Mutating an antibody Fv against a bacterial antibiotic biosynthesis monooxygenase

The starting design was an antibody Fv, a pair of heavy and light variable domains, modelled against a bacterial antibiotic biosynthesis monooxygenase. It lay across a helical stretch of the target and a neighbouring loop. All structures and effects on binding described here came from computational prediction, and none was measured at the bench.

Target sequence, possibly one domain of the protein: MERPVILERAIFAIKPGQAKDFEAAFAKAGPLIRAAKGCVQADMRPGIENPDSYILLVLWESVDDHMKGFRESPAFTEWRALLGPHFASPPAMEHYAEPL

Starting Fv: VH: EVQLVQSGAEVKKPGESLKISCKGSGYNFAYSFIGWVRQMPGKGLEWMGVIYPGDSDTRYSPSFQGQVTISADKSISTAYLQWSSLKASDTAMYYCARDLFDYVFGDIDPDSVVWGKGTTVTVSS VL: QSVLTQPPSASGTPGQRVTISCSGSSSNIGARSVYWYQQLPGTAPKLFIYRNNNRPSGVPDRFSGSKSGTSASLAISGLRSEDEADYYCAAVDSSLFALVFGTGTKVTVL

Co-folded model of the target and the binder:
Amino acid sequence: MERPVILERAIFAIKPGQAKDFEAAFAKAGPLIRAAKGCVQADMRPGIENPDSYILLVLWESVDDHMKGFRESPAFTEWRALLGPHFASPPAMEHYAEPL
Amino acid sequence: EVQLVQSGAEVKKPGESLKISCKGSGYNFAYSFIGWVRQMPGKGLEWMGVIYPGDSDTRYSPSFQGQVTISADKSISTAYLQWSSLKASDTAMYYCARDLFDYVFGDIDPDSVVWGKGTTVTVSS
Amino acid sequence: QSVLTQPPSASGTPGQRVTISCSGSSSNIGARSVYWYQQLPGTAPKLFIYRNNNRPSGVPDRFSGSKSGTSASLAISGLRSEDEADYYCAAVDSSLFALVFGTGTKVTVL
């Protein structure tokens, strides 16, 4: 039986001049989150109105797979080391329930 | 069961150094954030900074940058807060807490928030 | 000085509703989730509200949170003597790249 998935939405504000470096870092970091237990899909998109803003959209089987599973793993240590240096401010993150 | 056990109360004189500890158990210490919070007598809570023990990456509140050192030894599941030269104004309760601030996720899991019982530091002549 | 401002005190009789305001800015409450902590005398703080209006397991449903614009509010309905404590709001501040606590509100049960 398929389970409903939930959506993680994270907004990243990137330091001026570092957008291309951030994109290169995500090319390495993306596989880490996509391989996480319970991750169904993960996509990072640059902003159109603000090119230094990025949205990460991740489909998870559960909030716990994200907040306990991935967050408390060695993969998260590497993911944060790759992406963290580029943040102008802490990411803004929320979860959304299954589609209507 | 997740616990944070803090070192005992300290009575010091101005100019002395001090290093207080916070030992975590019941979870993987390397993969959670440890923050430090000061509470001066009769005053509110002040966030001092945070460390990720997995790689020792550390961030400070602007008010505490250069005033204290936050460190961790993940091999013994222990975080530290230290002063090279104490002042009387450092007299306070100091709490460690798990996952108050995650500067990479931007939000926290409420189930992962755990506070130590605090360490009282008294600095007086 | 403090980024998040609360009234220093609030009081009520048992059964009354007490509200506590928390005033911030666009760089914190305006853009970020609000958390509330209860601190009983002589103890460490305890998380009572997360993500504006959610309660952790074990927190009574008479505690509720809300957020509007750059301000947040904690409400305690059906006030009880065990609710006498200090209450702190908290939020991430994007400009400071830091967690900030409110100035604190002492709730007294008359």

Residues are numbered sequentially along each chain. Those labelled heavy or light belong to the antibody, as do all mutations.

The heavy chain supplied most of the interface. In CDR-H2, heavy Asp55 and Asp57 formed salt bridges with target Arg80, while heavy Tyr52 lay against the same helix. In CDR-H3, heavy Asp99 and Asp102 paired with target Arg71, and heavy Val104 and Phe105 packed around target Phe76. Light Arg32, Val92 and Phe97 covered the target loop around Pro90. Each variant was built on and compared with the reference, the best design up to that point, which was initially this Fv.

1. Heavy p.Phe101Ser and p.Tyr103Arg, both in CDR-H3, were together predicted to diminish binding. Phe101 had rested on target Pro90, whereas the small serine found no lasting contact. Tyr103 had packed against and hydrogen-bonded to target Arg80, and its replacement put a positive charge beside that positive residue. Heavy Asp99 also lost its salt bridge to target Arg71. Lost packing and charge repulsion were both plausible causes, and the variant could not separate them.

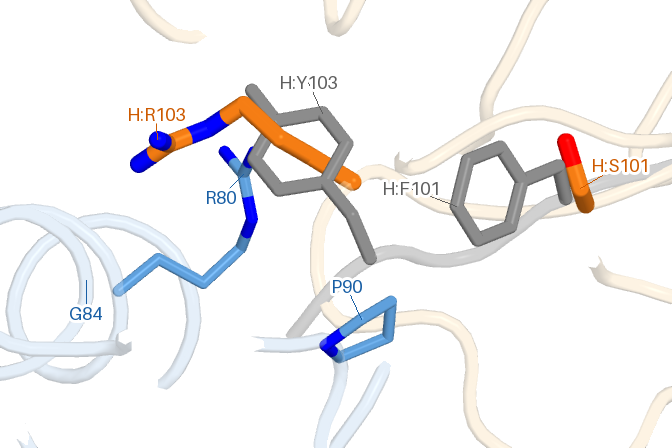
Heavy p.Phe101Ser and p.Tyr103Arg near target Arg80, Gly84 and Pro90, with old side chains in gray, new ones in orange and target residues in blue. The close-ups each come from a single predicted structure, whose polar contacts are dashed; the discussion ignores those that don't recur across predictions.

2. Heavy p.Asp55Arg, in CDR-H2, brought a large predicted loss. The aspartate had formed a salt bridge with target Arg80; the arginine lay against target Thr77 and Ala81 instead. The new packing apparently could not make up for reversing the charge next to Arg80.

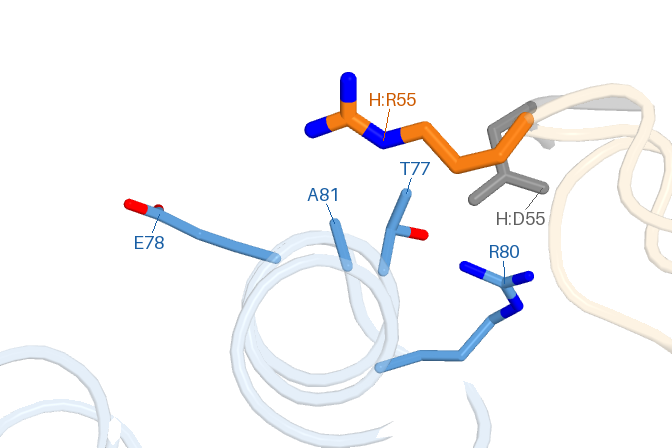
Heavy p.Asp55Arg with target Thr77, Glu78, Arg80 and Ala81.

3. Heavy p.Asp57Glu left predicted binding essentially unchanged, and the reference was retained. Glutamate carries the same charge on a side chain one methylene longer, and it kept the salt bridge to target Arg80. This part of CDR-H2 seemed to have room for either length.

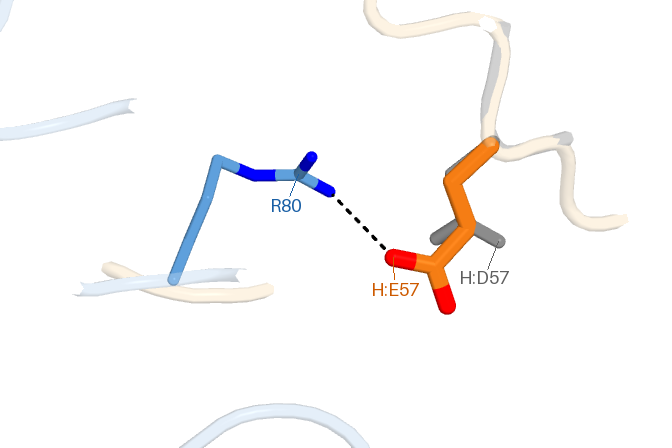
Heavy p.Asp57Glu beside target Arg80.

4. With heavy p.Tyr31Trp, in CDR-H1, the Fv was about as likely to bind as before, by the model. Tryptophan covered target Glu72, Ser73 and Pro74, just as tyrosine had. The larger ring reached no new partner, which probably explained the lack of benefit, and the tyrosine stayed.

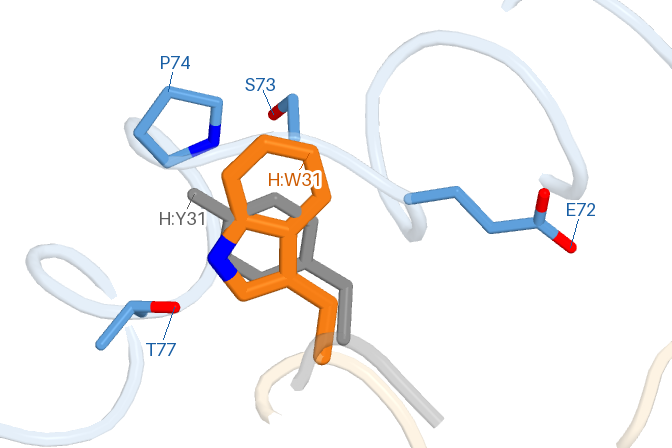
Heavy p.Tyr31Trp with target Glu72, Ser73, Pro74 and Thr77.

5. Heavy p.Arg59Leu in CDR-H2 and p.Asp99Phe in CDR-H3 were predicted to destabilize the complex severely. Arg59 had only grazed target Gly84, but Asp99 had formed a salt bridge with target Arg71. The model could not place this variant reliably, so its new contacts were unknown. Exchanging a charged partner of Arg71 for a bulky nonpolar ring was the more obvious suspect, although neither mutation was tested alone.

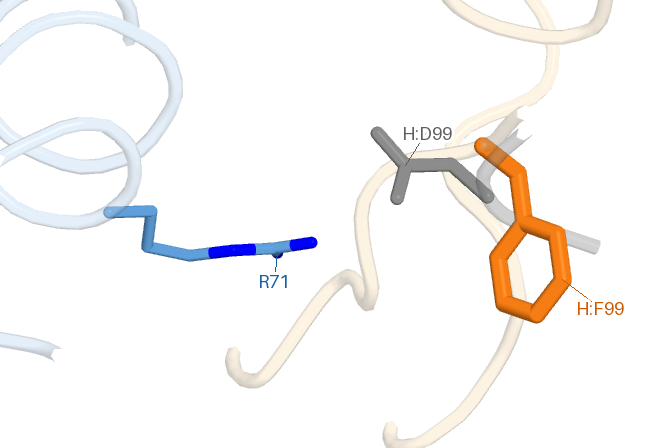
Heavy p.Asp99Phe and target Arg71.

6. Heavy p.Tyr103Trp and light p.Leu96Gln made no appreciable predicted difference and were not kept. The tryptophan gave up the tyrosine's hydrogen bond to target Arg80 and only brushed Arg80, Phe87, Pro90 and Pro91. Light residue 96, in CDR-L3, had no persistent target contact in either form. The hydrogen bond from heavy position 103 therefore appeared dispensable.

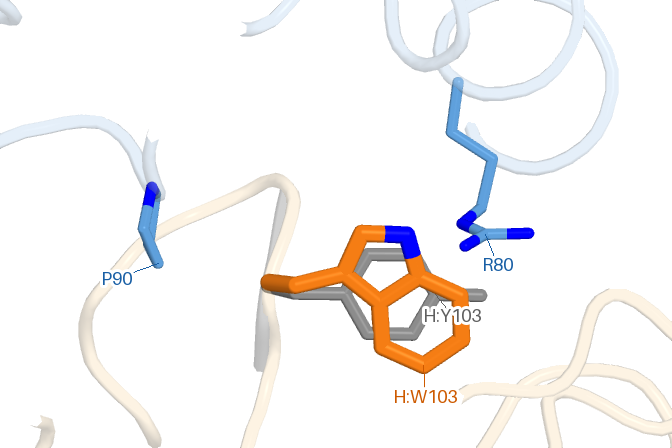
Heavy p.Tyr103Trp with target Arg80 and Pro90.

7. Heavy p.Tyr52Asn made the Fv less likely to bind, by the model. The tyrosine had packed against target Phe76, Thr77 and Arg80 and hydrogen-bonded to Thr77. Asparagine retained only the packing on Arg80. Although it can form hydrogen bonds, it was probably too short to span this face of the helix.

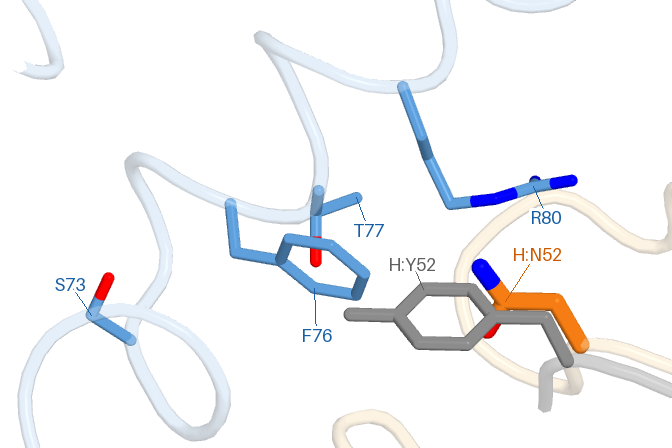
Heavy p.Tyr52Asn with target Ser73, Phe76, Thr77 and Arg80.

8. Heavy p.Asp57Ile was predicted to be roughly neutral, so the reference stood. Isoleucine could not form the salt bridge and made only glancing contact with target Arg80. Taken with the glutamate variant, this suggested that position 57 contributed little, perhaps because heavy Asp55 still offered Arg80 a countercharge. A salt bridge visible in a structure need not be an important one.

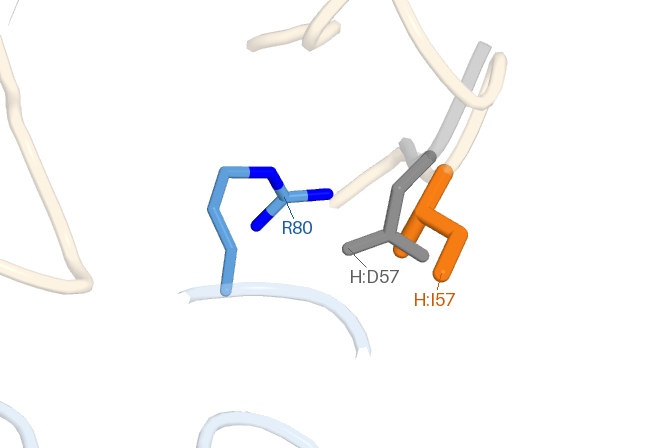
Heavy p.Asp57Ile beside target Arg80.

9. Light p.Arg32Ser, in CDR-L1, gave a predicted loss. The arginine had packed on target Pro90 and hydrogen-bonded to the backbone of Pro90 and Pro91, while serine made no sustained contact. Proline has no backbone NH, but its carbonyl accepts hydrogen bonds, so a long donor side chain plausibly suited this loop.

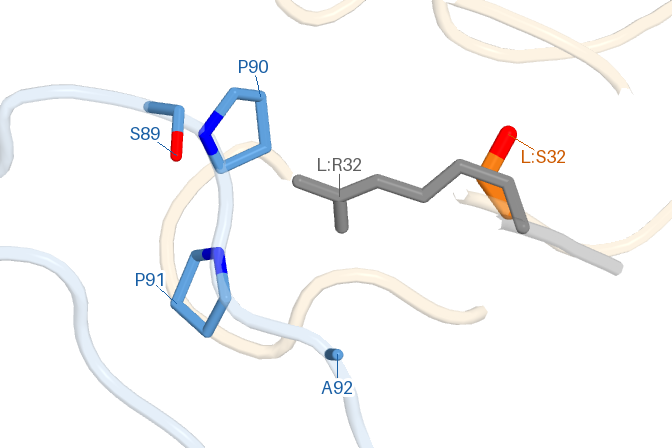
Light p.Arg32Ser with target Ser89, Pro90, Pro91 and Ala92.

10. Heavy p.Tyr103Arg and p.Phe105Arg were together predicted to diminish binding sharply. Tyr103 had engaged target Arg80, and Phe105 had nestled among target His66, Phe70, Arg71 and Phe76. No dependable binding arrangement emerged for the variant. Placing positive charges near Arg71 and Arg80 while removing a well-packed ring was probably unfavorable, but the share of each mutation remained unknown.

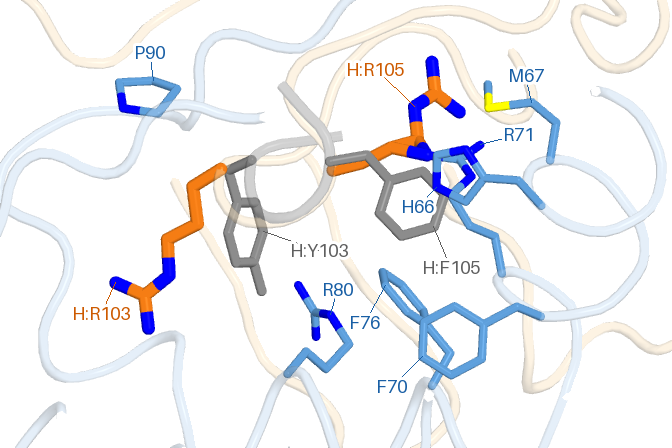
Heavy p.Tyr103Arg and p.Phe105Arg with target His66, Phe70, Arg71, Phe76 and Arg80 among the residues drawn.

11. The combination of heavy p.Val104Arg and p.Phe105Tyr was predicted to destabilize the complex. Val104 had packed on target Phe76, Arg80 and Phe87. The arginine kept contact with Phe87 and reached the backbone of target Gly84, but brought its charge close to Arg80. Tyr105 lay against target Phe76 and Trp79, without the phenylalanine's contacts to His66, Phe70 and Arg71. Heavy Asp99 lost its salt bridge to target Arg71 as well. Either mutation could have disturbed the seating of CDR-H3.

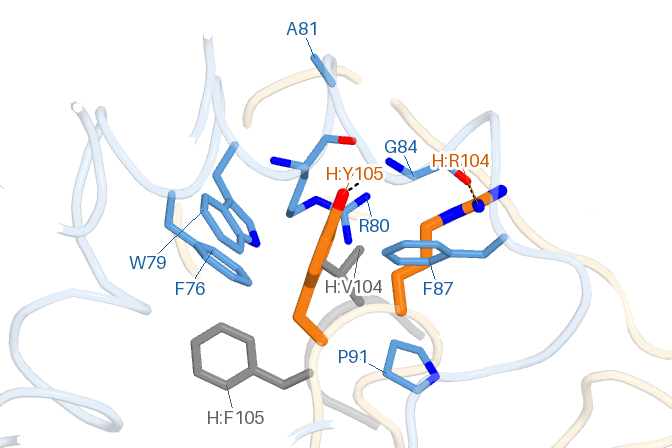
Heavy p.Val104Arg and p.Phe105Tyr with target Phe76, Trp79, Arg80, Gly84 and Phe87 among the residues drawn.

12. Heavy p.Tyr52Phe with p.Gly106Tyr left the Fv far less likely to bind, by the model. The first mutation removed the hydroxyl of a tyrosine that had hydrogen-bonded to target Thr77. The second put a large ring where glycine had just skimmed target Pro91. The predicted placement was too uncertain to show new contacts, so a lost hydrogen bond, crowding and an altered CDR-H3 shape all remained possible explanations.

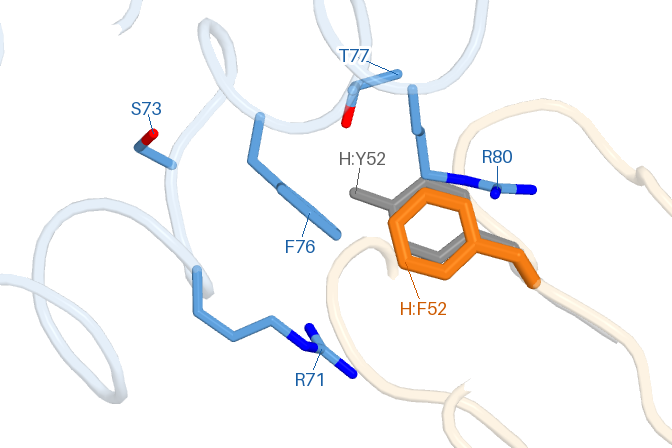
Heavy p.Tyr52Phe with target Arg71, Ser73, Phe76, Thr77 and Arg80.

13. Heavy p.Val104Ser was predicted to boost binding, and this variant became the reference. Serine gave up the valine's packing on target Phe76 and Phe87, but stayed against Arg80 and formed a hydrogen bond with it. Next door, heavy Phe105 exchanged contact with target Phe70 for contact with Met93. A small, uncharged polar residue seemed to suit the space beside Arg80 better than a purely hydrophobic one.

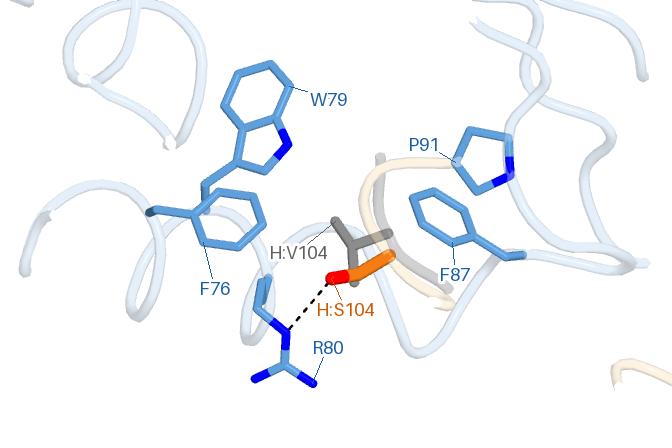
Heavy p.Val104Ser with target Phe76, Trp79, Arg80, Phe87 and Pro91.

14. Heavy p.Tyr103Phe and p.Asp107Gln, added to the Ser104 reference, yielded a predicted gain and were both carried forward. Phe103 lost the hydrogen bond to target Arg80 and only lightly touched Phe87, Pro90 and Pro91. Asp107 had scarcely reached target Met93, whereas glutamine packed on it and hydrogen-bonded to its backbone. Heavy Arg98 meanwhile lost its salt bridge to target Glu72. The closer approach to the Met93 strand may have helped, but the gain could be assigned only to the pair.

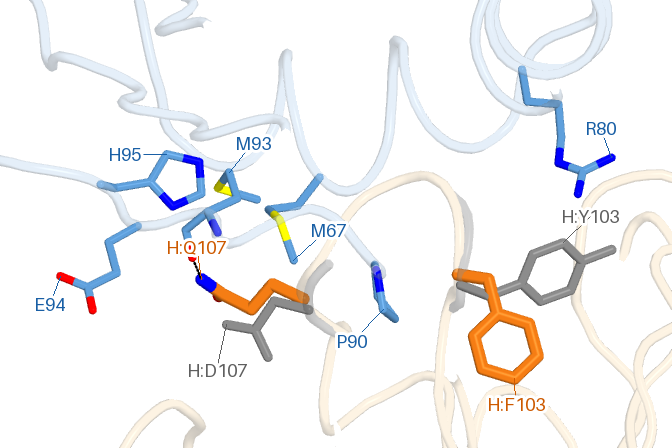
Heavy p.Tyr103Phe and p.Asp107Gln with target Arg80, Pro90, Met93, Glu94 and His95 among the residues drawn.

15. Heavy p.Ser104Thr and p.Gly106Ser had little predicted effect, and neither was adopted. Threonine preserved the hydrogen bond to target Arg80 and packed on Phe76 and Arg80. Ser106 hydrogen-bonded to the backbone of target Pro91, which glycine had only approached. The result was consistent with a small hydroxyl side chain suiting position 104, though the contacts did not explain why the added interactions brought no benefit.

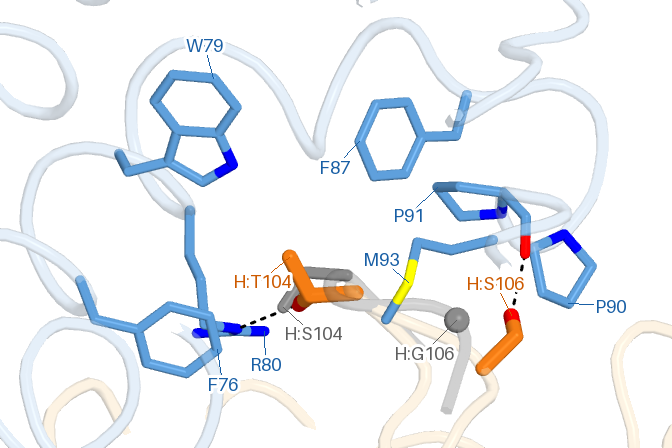
Heavy p.Ser104Thr and p.Gly106Ser with target Phe76, Arg80, Pro91 and Met93 among the residues drawn.

16. Heavy p.Phe103Met and p.Ser112Lys were predicted to stabilize the complex, making this variant the reference. Methionine, like phenylalanine, made only light contact, here with target Arg80, Pro90 and Pro91. Ser112 had had no steady partner, but lysine formed a salt bridge with target Glu72, despite lying near positive Arg71. Heavy Gly106 gained a backbone-to-backbone hydrogen bond with target Pro91, and heavy Ser104 packed on target Phe76. In exchange, heavy Gln107 lost its hydrogen bond to target Met93, and heavy Asp109 its salt bridge to target Lys68. The new charge pair and a resettled loop may both have contributed, and neither mutation was isolated.

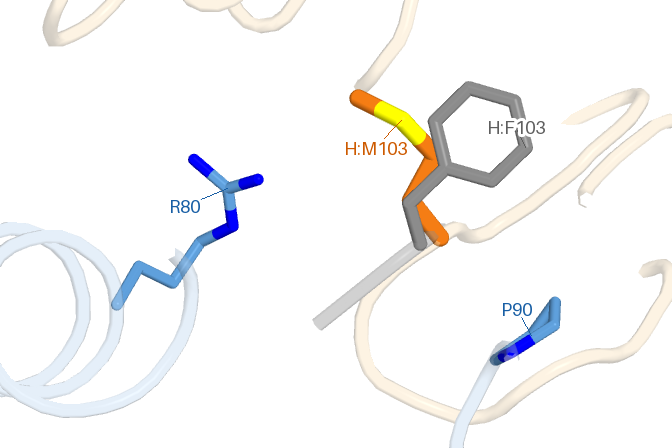
Heavy p.Phe103Met with target Arg80 and Pro90.

Variant 16 was the best design overall, with a confidently modelled interface and a large predicted gain over the start. It differed from the starting Fv by heavy p.Tyr103Met, p.Val104Ser, p.Asp107Gln and p.Ser112Lys, all in CDR-H3.

Final Fv: VH: EVQLVQSGAEVKKPGESLKISCKGSGYNFAYSFIGWVRQMPGKGLEWMGVIYPGDSDTRYSPSFQGQVTISADKSISTAYLQWSSLKASDTAMYYCARDLFDMSFGQIDPDKVVWGKGTTVTVSS VL: QSVLTQPPSASGTPGQRVTISCSGSSSNIGARSVYWYQQLPGTAPKLFIYRNNNRPSGVPDRFSGSKSGTSASLAISGLRSEDEADYYCAAVDSSLFALVFGTGTKVTVL

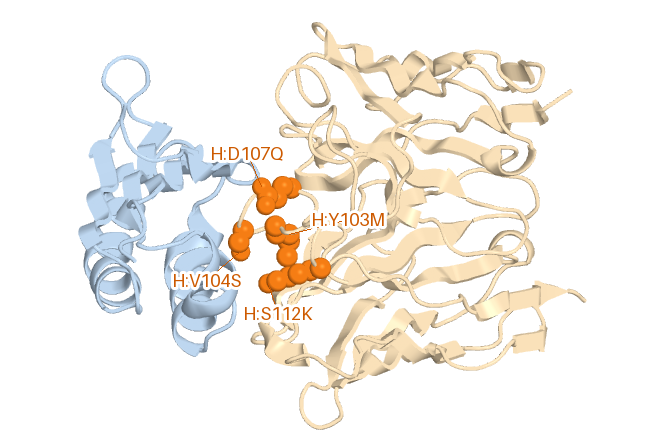
The whole final complex, with the target in pale blue, the Fv in pale orange and side chains that differ from the start as orange spheres.

The predictions favored a binder that met target Arg80 and Arg71 with acidic or polar partners. For Arg80, that meant aspartate at heavy 55 and serine, or possibly threonine, at heavy 104, while heavy 57 was permissive. Heavy Asp99 and Asp102 remained paired with Arg71, although their separate importance was not established. Predicted binding was also best with heavy Tyr52 across target Thr77 and Arg80, heavy Phe105 against target Phe76 and its neighbours, and light Arg32 reaching the backbone of target Pro90 and Pro91. Heavy Phe101 and light Val92 and Phe97 completed the nonpolar cover of that loop, and either aromatic residue tried at heavy 31 served.

The model accepted several bulky uncharged residues at heavy 103. Glutamine at heavy 107 and lysine at heavy 112, facing target Met93 and Glu72 respectively, were favored only as members of pairs. The predictions argued against shortening heavy Tyr52 or light Arg32 and, with less certainty, against bulky rings at heavy 99 or 106. Above all, they disfavored positive charge around target Arg80: every variant with arginine at heavy 55, 103 or 104 was predicted to bind less well.